Researcher: The target is a DUF2795 domain-containing protein from Actinomycetota: MAMTYNLDNVIDGLSYPASGNDIIKALEDRNFPEDFMNEFKPMIKEKNFNSADDLHGWLSDNLTTHMAGLLGGATVHDLITRAKKTA

The starting minibinder is: SEEEEIERLLLIQISAIKTGDLEAFKNASEELKKLMSSKLSPEEKKPYDSFIFFAEQIIRRKRRKKEKKKKN

This is the structural model for those sequences.
């Protein structure tokens, strides 16, 4: 049975300002799957966040683009990008 | 058109994350997984499930902030 992931414990458990590496370590401590972490680390590694709201908003904006890439369609990814922002 | 259905479902997921609509996100995610189940390798499916679960928690946090306002 898959483990329950608790994003609130990650976001609210950090000391702000927090780096992307702080988030990565928090997820690795919770045994997030390697395939997820290999995709997630490059997205966030050099980012910095001043508050929990800052981190939450960034995650909300950036997961959609990555999910489109996982489904294997460059055309699909391009459509999502255009629908979300100016092309 | 299967591609059009995939695109529609992805757009529903995007909108649901923005608006905090957890049920719409879950329904679109299940439909999309069914459409893609024969097309994705196990290596592609594993990160998809984890990202879906991660996104659901993002939506739940957004809903909690909207529903539970300070009372002073």
């Amino acid at each position: 049975m898959a483990m329950t992931y608790n994003l609130d414990n990650v976001i609210d458990g950090l000391s702000y300002p927090a780096s992307g590496n702080d988030i990565i370590k928090a997820l690795e401590d919770r045994n997030f799957p390697e395939d997820f972490m290999n995709e997630f680390k490059p997205m966030i590694k050099e980012k910095n966040f001043n508050s929990a709201d800052d981190l939450h908003g960034w995650l909300s904006d950036n997961l959609t683009t990555h999910m489109a890439g996982l489904l294997g369609g460059a055309t699909v990814h391009d459509l999502i990008t255009r629908a979300k922002k100016t092309a | 058109s299967e591609e059009e259905e995939i695109e529609r479902l992805l757009l529903i997921q995007i909108s649901a994350i923005k608006t905090g609509d957890l049920e719409a996100f879950k329904n679109a995610s299940e439909e999309l997984k069914k459409l893609m189940s024969s097309k994705l390798s196990p290596e592609e499916k594993k990160p998809y499930d984890s990202f879906i679960f991660f996104a659901e928690q993002i939506i739940r946090r957004k809903r909690r902030k909207k529903e539970k306002k300070k009372k002073n």

Modeller: All structures and binding effects here are computed rather than measured, and may be mistaken.

Researcher: Binder A55, in helix 3, only grazes target L63. Is binding diminished in the A55->G variant?

Modeller: No, predicted binding is undiminished. Glycine makes no lasting target contact, so the lost methyl group probably contributes little. The starting design remains the incumbent, on which the next round builds.

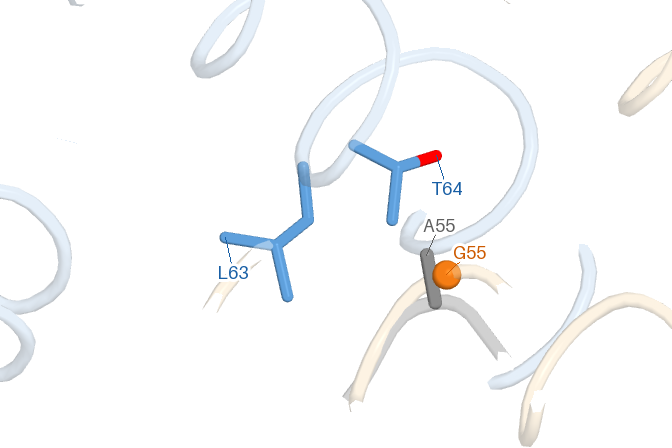
Binder A55->G near target L63 and T64, with the old side chain gray, the new one orange and target residues blue. Here and below, any dashes link polar atoms that lie close in one sampled model; the text follows the consensus of the predictions, so the two can differ.

Researcher: Binder P47 touches target D35 and L70, binder F53 meets target T4 and Y5, and binder Q57 hydrogen-bonds to the target backbone at Y5 and L7. Rate P47->A + F53->Y + Q57->M.

Modeller: Harmful, the predictions say, so the incumbent stays. No reliable bound arrangement emerges. Methionine cannot reproduce glutamine's hydrogen bonds, which may matter, but the three replacements aren't separated.

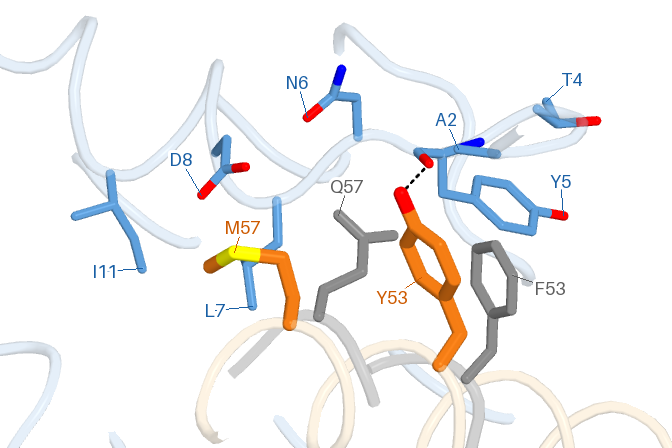
Binder Q57->M and F53->Y near target T4, Y5, N6 and L7.

Researcher: Binder E7 rests against target L79, while binder K46 and A55 brush target D35 and L63, respectively. Any binding penalty from E7->V + K46->Q + A55->G?

Modeller: None predicted, and no bonus either, so the incumbent stands. Valine reaches target L79 and I80, the other two positions keep their faint contacts, and binder L10 trades target V76 for A68. The contacts seem to be rearranged without net gain.

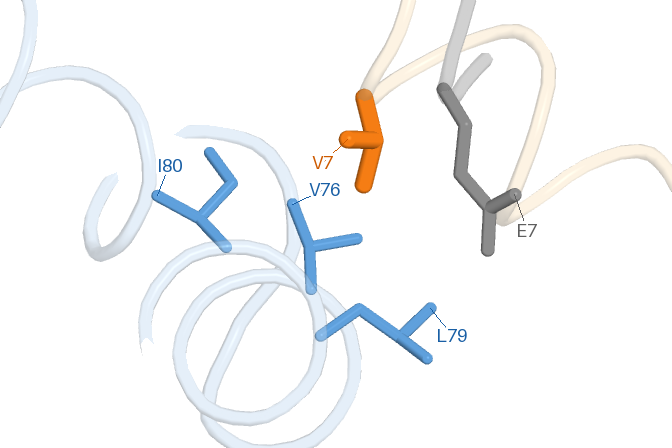
Binder E7->V near target V76, L79 and I80.

Researcher: Binder P47 sits in helix 3 against target D35 and L70. With P47->I, does the binder hold on any differently?

Modeller: Yes, it is predicted to hold on better, and becomes the incumbent. Isoleucine lies against target E39. Its larger nonpolar side chain may fit better, or removing proline may benefit the helix.

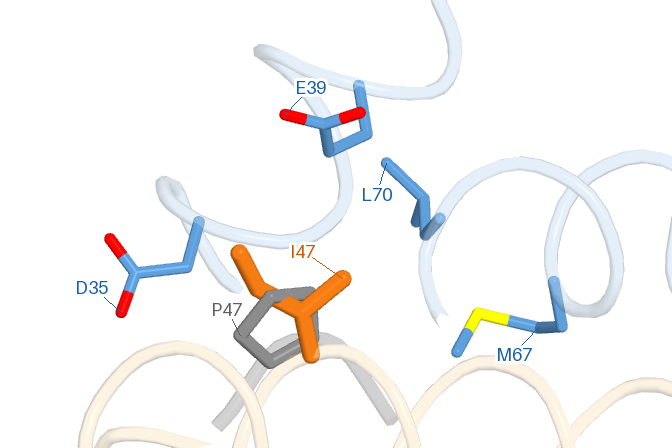
Binder P47->I near target D35, E39 and L70.

Researcher: Further along helix 3, binder R61 forms salt bridges with target D8 and D12 and touches I11 and H56. Does R61->H help or hurt?

Modeller: It hurts predicted binding, so arginine stays. Histidine still touches target D8, I11 and H56 and hydrogen-bonds to D12, but both salt bridges vanish. A shorter, mostly neutral side chain probably serves this acidic patch less well.

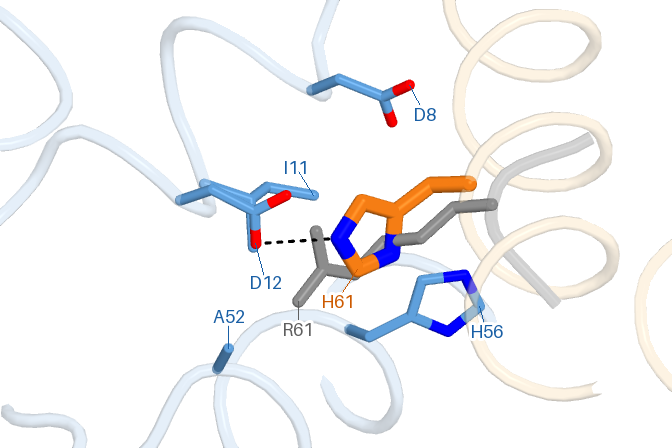
Binder R61->H near target D8, D12 and H56.

Researcher: Binder E44, early in helix 3, has no persistent target contact. Weaker or stronger with E44->K?

Modeller: Stronger in the predictions, and carried forward. Lysine only skims target L70, though binder F25, Y48 and F51 gain contacts with target M67, L70 and F40, respectively. The charge reversal may suit an acidic target, but lysine's own contact explains little.

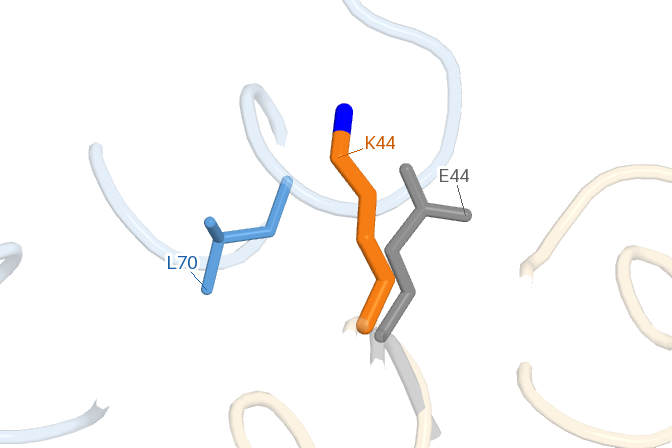
Binder E44->K near target L70.

Researcher: Binder I58, in helix 3, nestles among target L7, H56, L59, S60 and L63, its backbone hydrogen-bonded to H56. Is binding diminished with I58->W?

Modeller: Yes, predicted binding is greatly diminished, and isoleucine stays. The variant cannot be placed confidently on the target. Tryptophan's double ring is probably too bulky for this closely surrounded position.

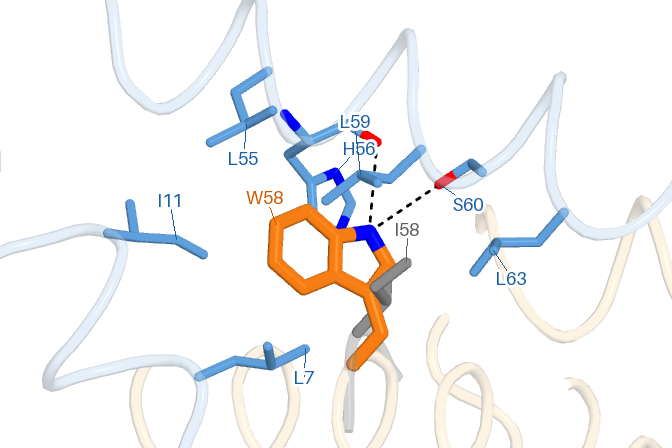
Binder I58->W near target L7, H56, L59, S60 and L63.

Researcher: Binder I47 now touches target D35, E39 and L70, binder Y48 covers target M67, L70 and L71, and binder K66 has no regular partner. Rate I47->P + Y48->F + K66->R.

Modeller: Most likely harmful, as modelled, so none is kept. Proline only grazes isoleucine's partners, phenylalanine retains just target L71, and arginine stays unengaged. Binder F51 and F54 also lose target F40. Undoing the earlier gain at 47 plausibly contributes, though the other replacements may too.

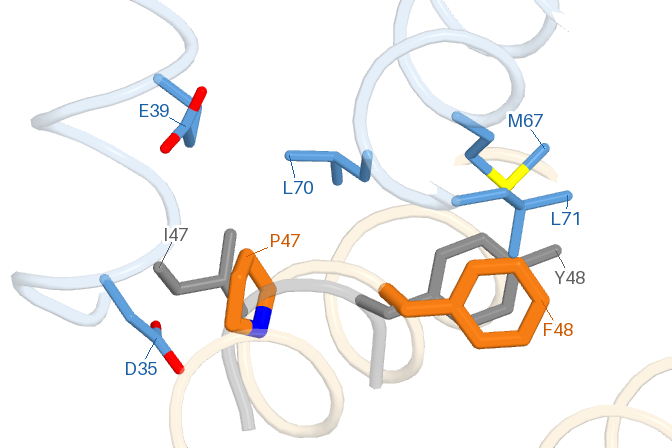
Binder Y48->F and I47->P near target E39, M67, L70 and L71.

Researcher: Binder F54, midway along helix 3, meets target L7, L27, F32, F36, F40, L59 and L63. Binder K46 brushes target D35, and binder A55 brushes target L63 and M67. Any penalty from K46->Q + F54->H + A55->I?

Modeller: Yes, a large predicted penalty, and the incumbent stands. There is no trustworthy bound structure. Polar histidine may suit that greasy patch poorly, or isoleucine may crowd its neighbours; this round cannot distinguish them.

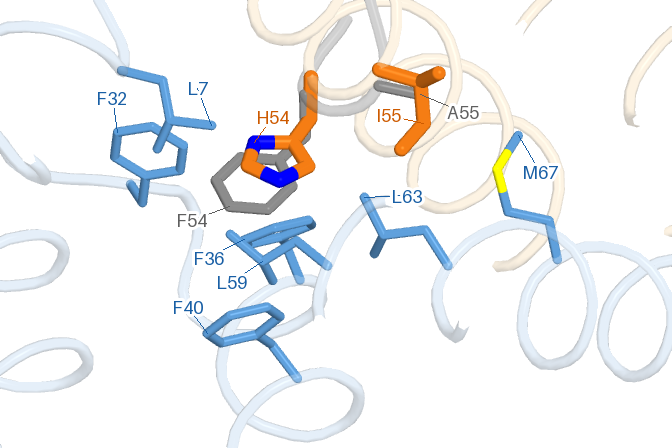
Binder F54->H and A55->I, laid onto the earlier design's pose, near target F32, F36, L63 and M67.

Researcher: Binder E3, in helix 1, lightly touches target T75 and L79, and binder S50, in helix 3, leans on target F36. Does E3->P + S50->D change the binder's hold?

Modeller: Yes, it is expected to hold on better, and both join the incumbent. Proline has no stable target contact and aspartate still leans on target F36, so the contacts don't explain the gain.

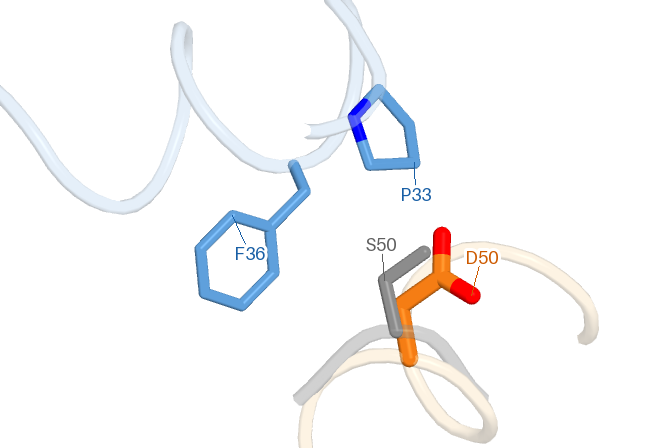
Binder S50->D near target P33 and F36.

Researcher: Binder F51, in helix 3, is surrounded by target F36, E39, F40, L63, H66, M67 and L70. Does F51->M help or hurt?

Modeller: It hurts in the predictions, so phenylalanine stays. Methionine keeps only target F36, E39 and M67, and binder L32 loses target L71. A slim, flexible chain probably cannot fill the space as the broad ring does.

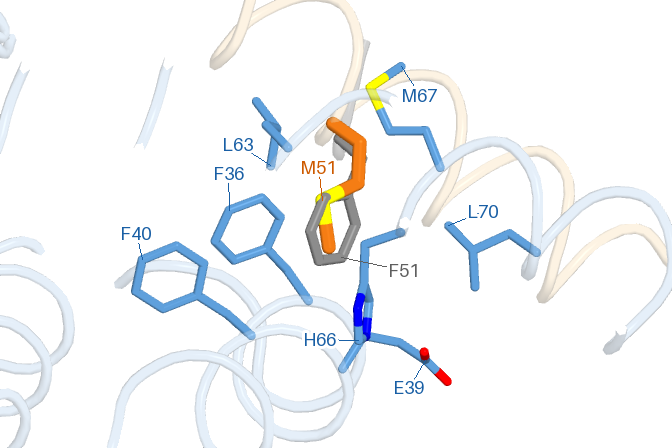
Binder F51->M near target F36, E39, L63 and M67.

Researcher: Binder F54 still occupies the hydrophobic patch around target F36, binder K62 rests on target H56, and binder K70 has no consistent contact. Weaker or stronger with F54->V + K62->Q + K70->A?

Modeller: Stronger, as computed, making this the incumbent. Valine touches just target F32, F36 and L63, while glutamine hydrogen-bonds to target H56. Binder F51 gains target M43 but loses F40 and L70. A ring at 54 appears dispensable here, though no single replacement can take the credit.

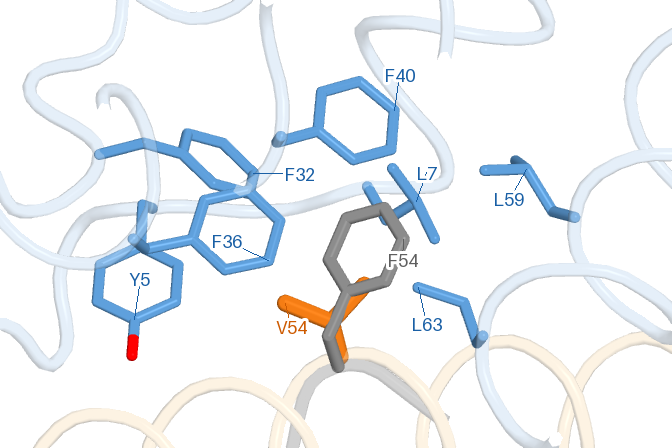
Binder F54->V near target F32, F36 and L63.

Researcher: Binder R61 forms salt bridges with target D8 and D12, and binder R64, a helical turn away, also pairs with target D8. Is binding diminished with R61->I + R64->Y?

Modeller: Yes, severely in the predictions, so both arginines stay. Isoleucine touches target D8 and H56, tyrosine finds no lasting partner, and even binder E7 loses a salt bridge to target R82. Leaving the acidic patch without positive partners is the likely cost.

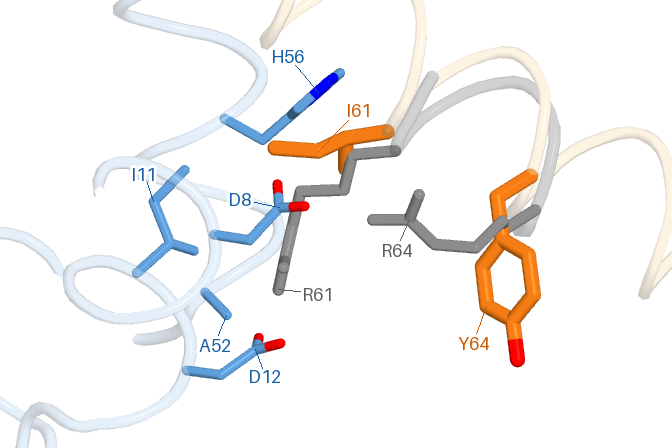
Binder R61->I and R64->Y near target D8, D12 and H56.

Researcher: Binder E7 touches target L79 and pairs with R82, while binder F51 sits among target F36, E39, M43, L63, H66 and M67. Rate E7->N + F51->M.

Modeller: Very harmful to predicted binding, and the incumbent stands. Asparagine only grazes target L79 and R82, and methionine keeps just target F36, H66 and M67. Losing the salt bridge may compound the poorer packing already seen with methionine.

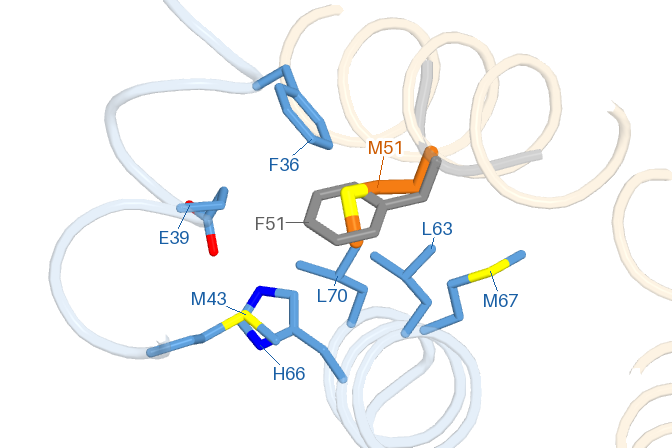
Binder F51->M near target F36, M43, H66 and M67.

Researcher: Binder L11, in helix 1, touches target A83, and binder R64 has its salt bridge to target D8. Any penalty from L11->K + R64->K?

Modeller: Neither penalty nor bonus is predicted, so the incumbent is unchanged. Binder K11 keeps target A83 and adds a hydrogen bond to target T86, with no evident net gain. Binder K64 preserves the salt bridge, suggesting that either positive side chain can serve there.

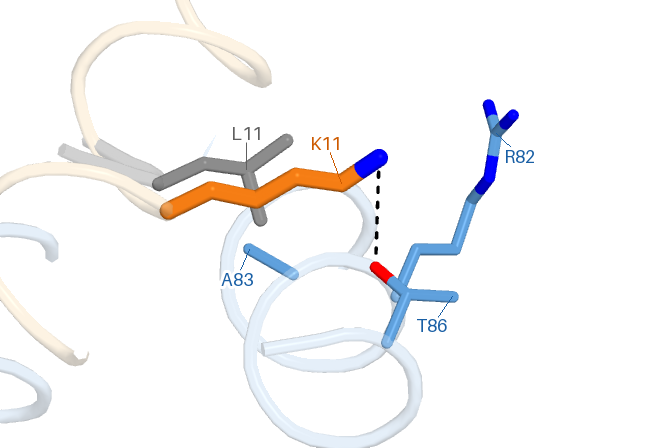
Binder L11->K near target R82, A83 and T86.

Researcher: Binder E7, in helix 1, still lies against target L79 and pairs with R82. Does the binder hold on differently with E7->A?

Modeller: Yes, its modelled hold weakens, so glutamate stays. Alanine keeps target L79 but loses the salt bridge, and binder Y48 loses target L70. Charge probably helps here. The earlier valine variant may escape a penalty because it adds contact with target I80, and because its parent shows no such bridge to lose.

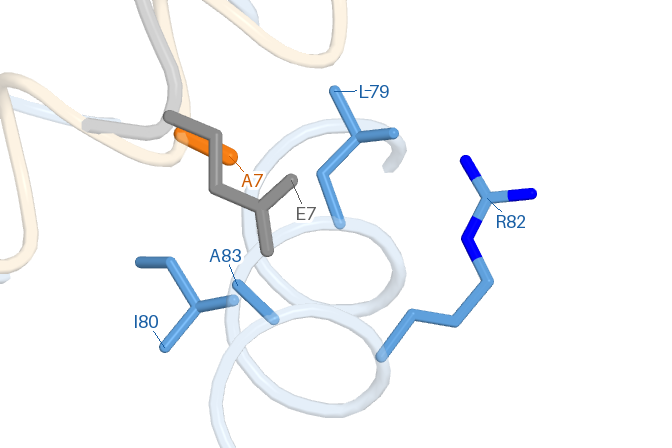
Binder E7->A near target L79, I80 and R82.

Researcher: Which design comes out best overall?

Modeller: The incumbent carrying E3->P + E44->K + P47->I + S50->D + F54->V + K62->Q + K70->A. It is predicted to bind far better than the start, with a confidently modelled interface: SEPEEIERLLLIQISAIKTGDLEAFKNASEELKKLMSSKLSPEKKKIYDDFIFVAEQIIRRQRRKKEKKAKN

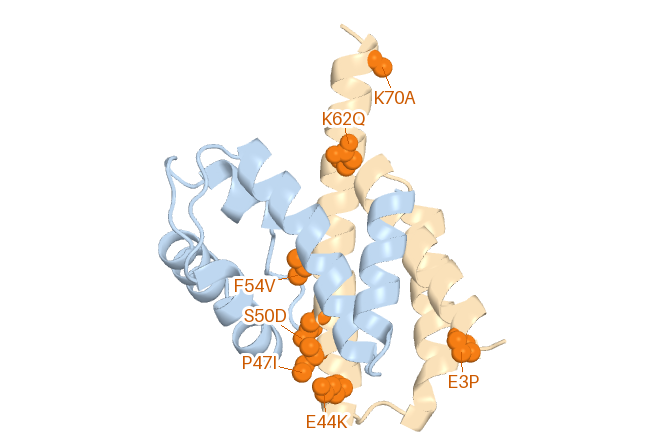
The final complex, with the target pale blue, the binder pale orange and side chains that differ from the start as orange spheres.

Researcher: What does this target want from a binder?

Modeller: The predictions favor a nonpolar face on binder helix 3, set against target L7, F36, L63, M67 and L70. On the binder, that means isoleucine over proline at 47, phenylalanine at 51, a hydrophobic residue at 54, where valine suffices, and isoleucine at 58. Binder Y48 extends this face to target L71.

Around it, they favor complementary charges: binder R61 against target D8 and D12, arginine or lysine at binder 64 against target D8, and binder E7 against target R82. Lysine is preferred to glutamate at binder 44, despite little direct contact. Binder Q57 and Q62 supply hydrogen bonds to the target's L7 backbone and H56, though their separate worth is unknown.

The predictions argue against tryptophan at binder 58, methionine at 51, alanine at 7 and removing the positive charge at 61. Histidine at binder 54 and isoleucine at 55 also deserve caution, although they appear only in combination.